Student: The target is a MIP18 family-like domain-containing protein from Actinomycetota.

Target sequence: MSDQPVSVGKTKGFTLPRDVEVTVVPDGHRRVLTAGDRVTLQQALGANATVTTSDGAMARLSPADSVEFGFIDAALAPSANYSGPFSVDQVWEAATTVYDPEIPVDIVELGLVYRVDTEQLDSGGWRVEIDMSVTAPFCGMGDILRLDLRDAVAAIPDVESVEVNLVFDPPWDASRLSDVARLELGMM

Starting minibinder: MDILWELVRLLYTLMLRILVRMQEAGASLEEQERYWEAAYRLYRYVHRRVARYVGRLRRRRRRRR

All structures and binding outcomes here are computed predictions, not measurements.

What happens with the binder changes L19A and Y40K?

Tutor: Leu19 grazes target Thr135 and Ala136, while Tyr40 rests against target Cys139 and hydrogen-bonds to the backbones of Pro26 and Gly140. This design is predicted to bind more weakly than the start, which remains the reference. Lys40 meets target Phe138 instead, probably a poor exchange for the ring's packing.

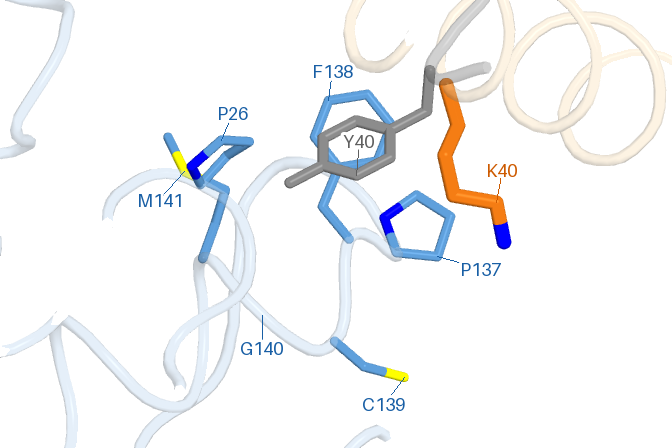
Y40K near target Pro26, Phe138 and Cys139, with the old side chain gray, the new orange and the target blue. Each close-up shows one of several predicted models, with close polar atoms joined by dashes; only those that persist from model to model count as bonds in the text.

Student: What about Y12H and R58S?

Tutor: Tyr12 touches target Glu102 and Met141; Arg58 hydrogen-bonds to target Thr40, Thr52 and Thr53. A weaker binder is expected. His12 trades Met141 for target Ile103, and the short Ser58 loses those hydrogen bonds, a plausible cause.

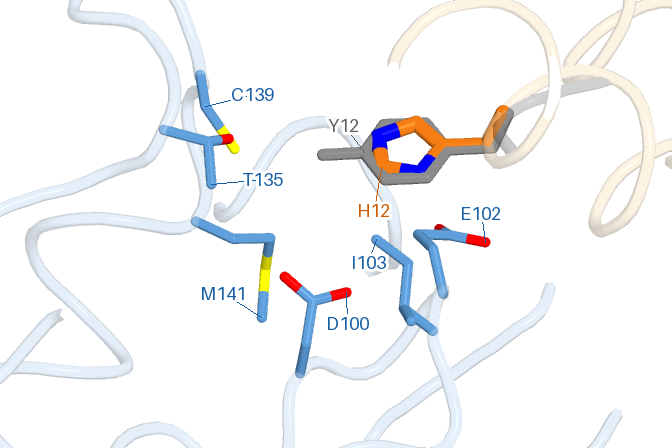
Y12H beside target Glu102, Ile103 and Met141.

Student: And D2E, L16E, R17H and A51P?

Tutor: Leu16 lies against target Thr135, Trp172 and Leu185, whose backbone Arg17 bonds to; the other two make marginal contact. Predicted binding is far weaker, with no reliable placement. Charge in a greasy patch and proline within a helix could each be responsible.

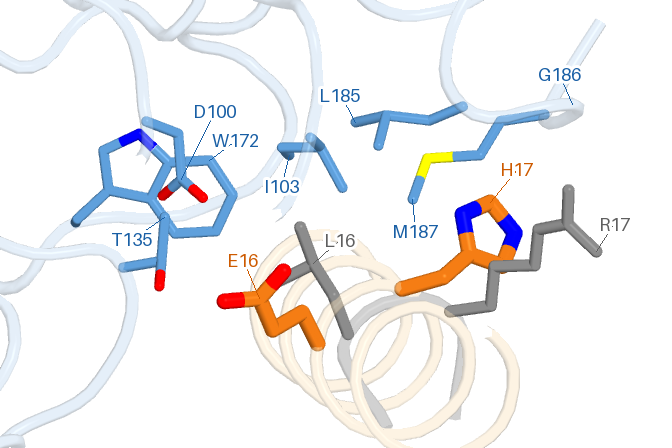
L16E and R17H overlaid on the reference pose, near target Trp172 and Leu185.

Student: How do Y12F and H47W fare?

Tutor: Tyr12 contacts target Glu102 and Met141, and His47 sits against target Val25, Pro26 and Met58. The design is expected to be a much weaker binder. Its position is uncertain, so crowding by the larger tryptophan is only a guess.

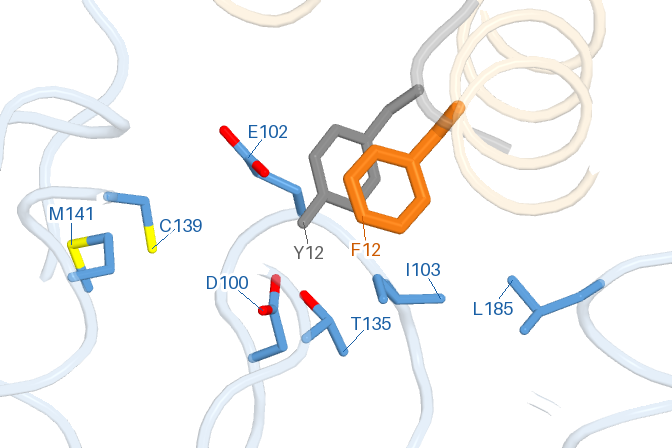
Y12F near target Glu102 and Met141.

Student: What do R9H and R17I do?

Tutor: Arg9 touches target Glu102; Arg17 meets target Met187 and bonds to the Leu185 backbone. Predicted binding is about the same, so the reference stays. His9 bonds to Glu102 and reaches target Met58, while Ile17 keeps only Met187. Gain and loss may cancel.

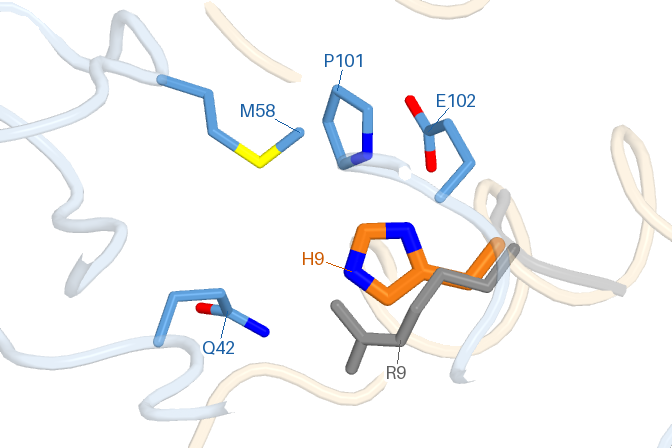
R9H beside target Met58 and Glu102.

Student: And R9K with Q23E?

Tutor: Arg9 leans on target Glu102, while Gln23 touches target Asp173 and bonds to the Ala174 backbone. This design is predicted to bind more weakly. Lys9 keeps its partner and Glu23 gains a salt bridge to target Arg182, but binder residues 12, 16 and 20 lose some packing, which may outweigh that.

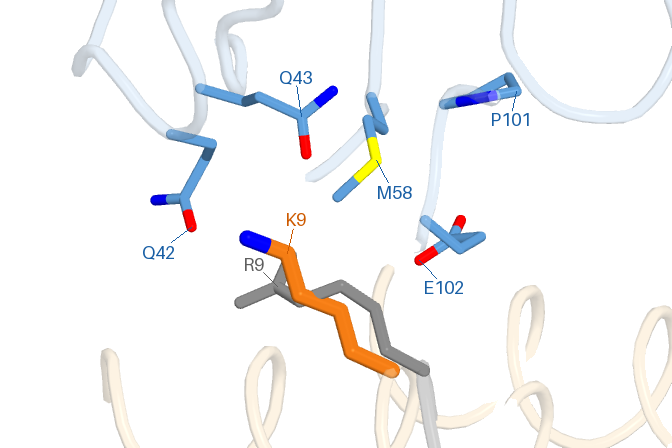
R9K near target Pro101 and Glu102.

Student: What about D2N, Q23R, E33V and G55H?

Tutor: Gln23 meets target Asp173 and Ala174, and Glu33 meets target Pro137 and Phe138; Asp2 and Gly55 only skim the surface. Much weaker binding is expected. No dependable arrangement emerges, so contacts cannot explain why.

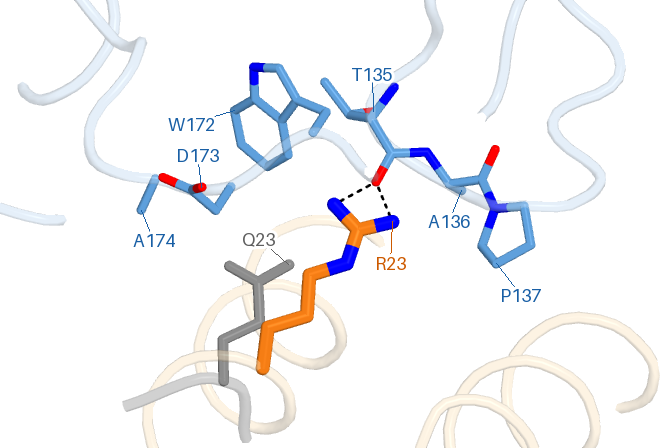
Q23R near target Asp173 and Ala174.

Student: How does L19A with Y40F compare?

Tutor: Leu19 makes only glancing contact, and Tyr40 touches target Cys139 and bonds to the Pro26 and Gly140 backbones. Expected binding is essentially unchanged, and neither change is kept. Phe40 loses those bonds but lies against target Ala136 and Cys139. Since the Y40K design also carries L19A, the ring appears to matter more than its hydroxyl.

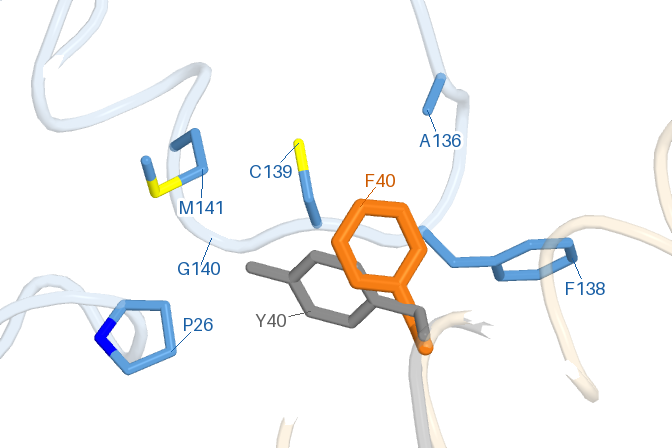
Y40F beside target Ala136 and Cys139.

Student: And Y12V with A51S?

Tutor: Tyr12 rests on target Glu102 and Met141, while Ala51 brushes target Asp55, Gly56 and Ala57. The design is predicted to bind more tightly and becomes the reference, so both changes carry forward. Val12 fits against target Glu102 and Ile103, and Ser51 hydrogen-bonds to the Gly56 and Ala57 backbones. Elsewhere in the binder, Trp5 gains a hydrogen bond to target Thr52 and Arg44 reaches target Pro26, while Leu16 leaves target Leu185. Serine's small hydroxyl seems suited to the nearby target backbone, though either change could supply the gain.

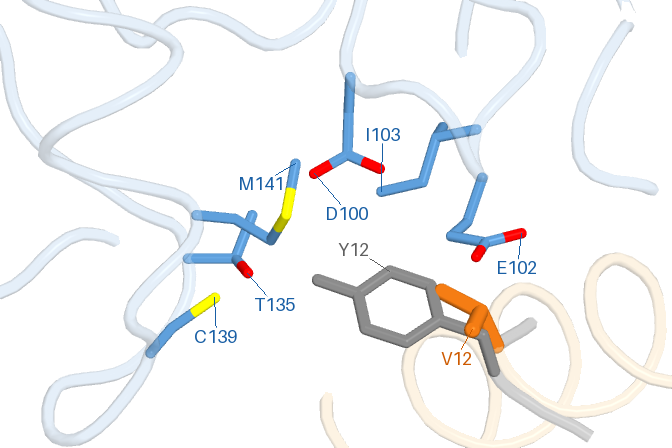
Y12V beside target Glu102 and Ile103.

Student: What follows from V8P, L16D, E33W and R58L?

Tutor: Val8 grazes target Glu102, Leu16 touches target Thr135, Trp172 and Met187, Glu33 meets target Phe138, and Arg58 bonds to target Thr40. A far weaker binder is expected, without a trustworthy pose. Helix disruption, buried charge and lost hydrogen bonding are all candidates.

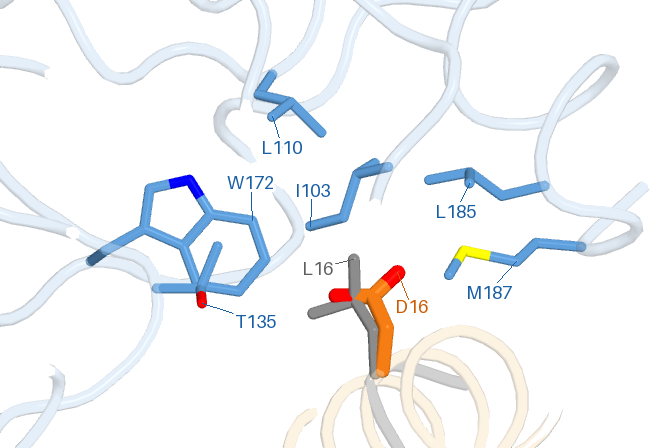
L16D overlaid on the reference pose, near target Thr135 and Trp172.

Student: How about W5H and R9Q?

Tutor: Trp5 covers target Gln42 and Met58 and bonds to Thr52; Arg9 touches target Glu102. Predicted binding weakens. Yet His5 bonds to the target's Gly56 backbone, and Gln9 to its Gln43 and Pro101, so the contacts offer no clear explanation.

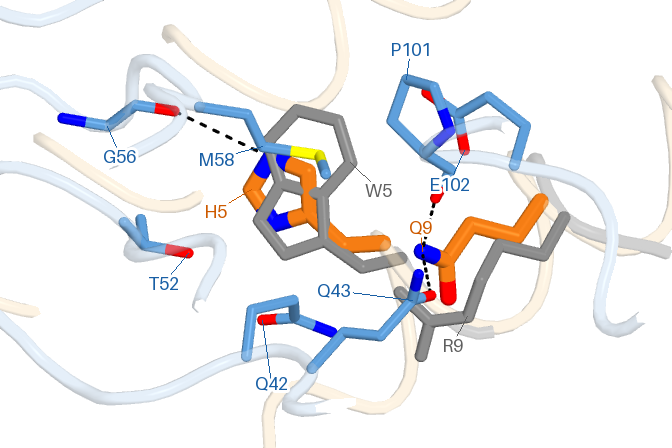
W5H and R9Q near target Gln43, Gly56 and Met58.

Student: And W5H with L16F, R17M and Q23S?

Tutor: Trp5 bonds to target Thr52, Leu16 touches target Thr135, Trp172 and Met187, and Arg17 and Gln23 bond to the target backbone at Leu185 and Ala174. This is expected to be a stronger binder, and becomes the reference. Phe16 nestles among target Ile103, Leu110, Trp172, Leu177 and Leu185. Met17 touches target Met187, while His5 and Ser23 bond to the target backbone at Gly56 and Ser175. Better filling of the hydrophobic pocket is plausible, but no change is isolated.

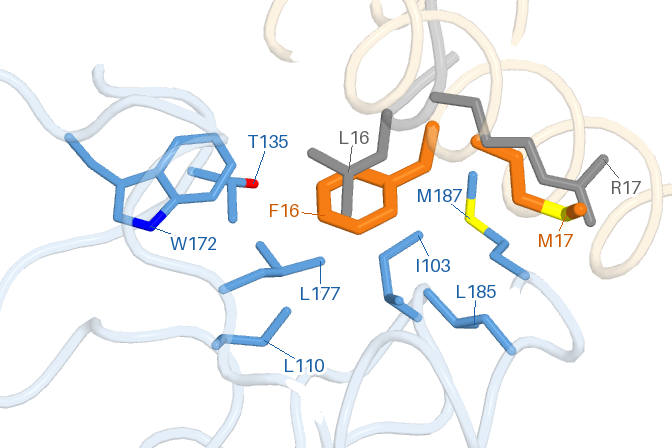
L16F and R17M among target Leu110, Trp172, Leu185 and Met187.

Student: What about D2Q, H5L, V20W and W36F?

Tutor: Asp2, His5 and Trp36 hydrogen-bond to target Gln42, Gly56 and Thr135 respectively, and Val20 touches target Met187. The design is predicted to bind far more weakly and cannot be placed reliably. Leu5 and Phe36 lack side-chain donors, and Trp20 may be too bulky.

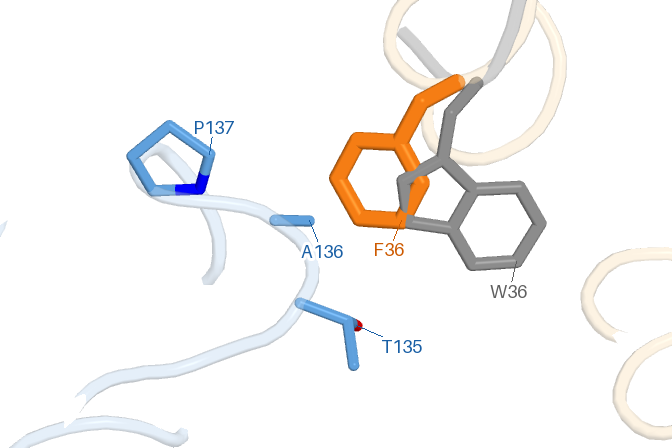
W36F overlaid on the reference pose, near target Thr135 and Ala136.

Student: And V12W with R44M?

Tutor: Val12 contacts target Glu102, and Arg44 forms a salt bridge with target Asp27. Weaker binding is predicted. Trp12 touches target Glu102 and Ile103, while Met44 meets target Pro26. Losing the salt bridge, along with binder Tyr40's bond to Glu102, may explain it.

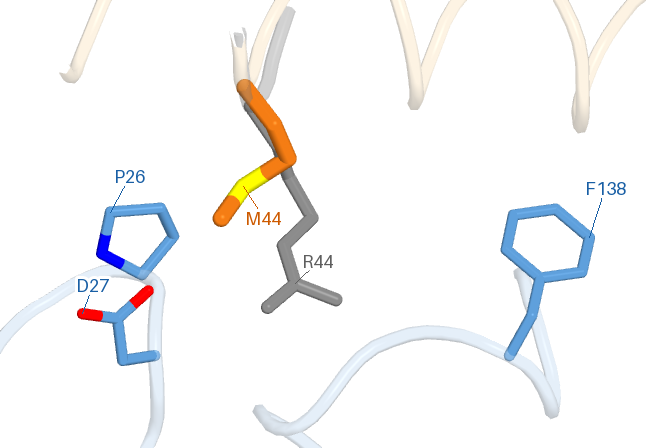
R44M beside target Pro26 and Asp27.

Student: What do E24K and Y40G give?

Tutor: Glu24 pairs with target Arg182, and Tyr40 spans target Glu102, Ala136, Phe138 and Cys139. The result is expected to be a much weaker binder, with no settled pose. Lysine could repel Arg182, while glycine removes the ring and may loosen the helix.

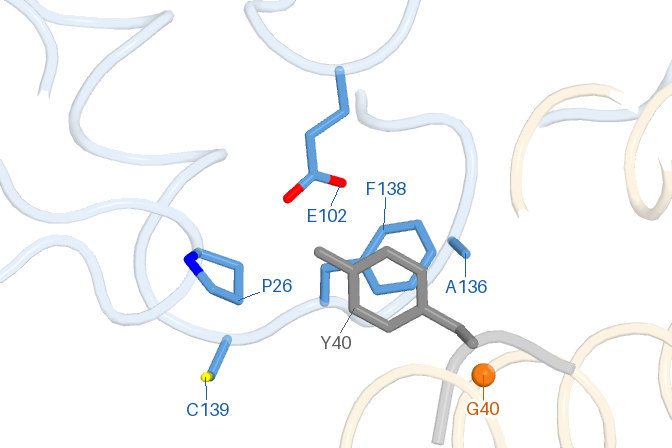
Y40G near target Glu102, Phe138 and Cys139.

Student: And E6P, L19E, R41E and S51V?

Tutor: Leu19 rests on target Trp172 and Ser51 bonds to the target's Gly56 backbone; Glu6 and Arg41 make little or no contact. Predicted binding falls sharply, leaving the placement uncertain. Possible causes include a helical proline, charge beside Trp172 and the missing hydroxyl.

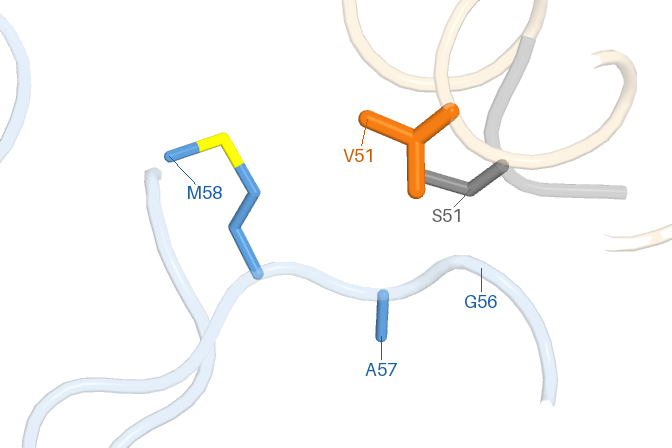
S51V near target Gly56 and Ala57.

Student: What about V20M, L29A, R58E and R62F?

Tutor: Val20 touches target Met187, Leu29 meets target Asp173, Arg58 bonds to target Thr40 and Thr53, and Arg62 skims target Ser54. This design is predicted to bind more weakly. The pose shifts: Met20 reaches target Leu177, Arg182 and Leu185, but binder Glu58 and His5 lose their hold. The charge reversal at 58 may release that end.

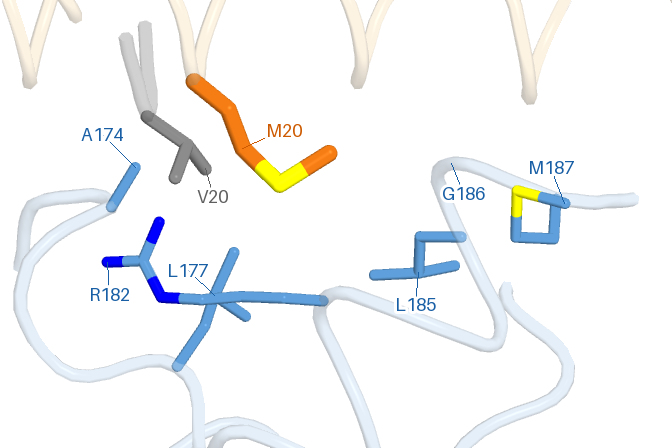
V20M near target Leu177, Arg182 and Leu185.

Student: Which design is best overall?

Tutor: The one carrying W5H, Y12V, L16F, R17M, Q23S and A51S. It is predicted to bind far more tightly than the start, with a confidently modelled interface.

Its sequence: MDILHELVRLLVTLMFMILVRMSEAGASLEEQERYWEAAYRLYRYVHRRVSRYVGRLRRRRRRRR

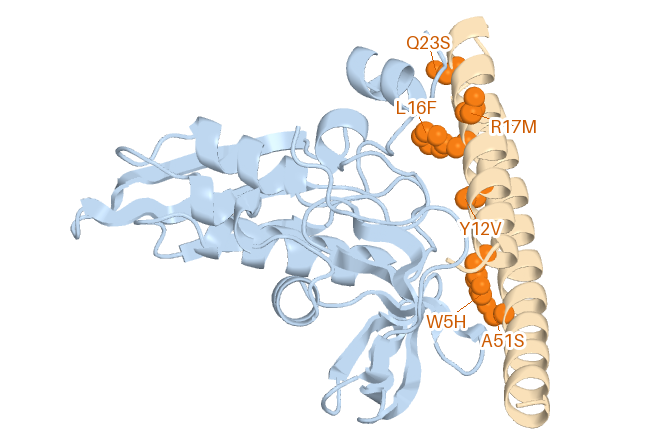
The final complex, with the target pale blue, the binder pale orange and side chains differing from the start as orange spheres.

Student: What does this target want from a binder?

Tutor: On the binder's first helix, the predictions favor Phe16 in the hydrophobic pocket around target Trp172, flanked by nonpolar residues at 17, 19 and 20, with a compact Val12. On the second, they favor an aromatic ring at 40 against target Cys139. Around these sit polar links from binder to target: Glu24 to Arg182, Trp36 to Thr135, Arg44 to Asp27, Arg58 to Thr40, and small serines at 23 and 51 to the backbone.

They disfavor acids at 16 or 19, prolines within helices, and losing the ring at 40 or the arginine at 58. Most of these preferences are inferred from combined changes; the ring at 40 has the most direct support.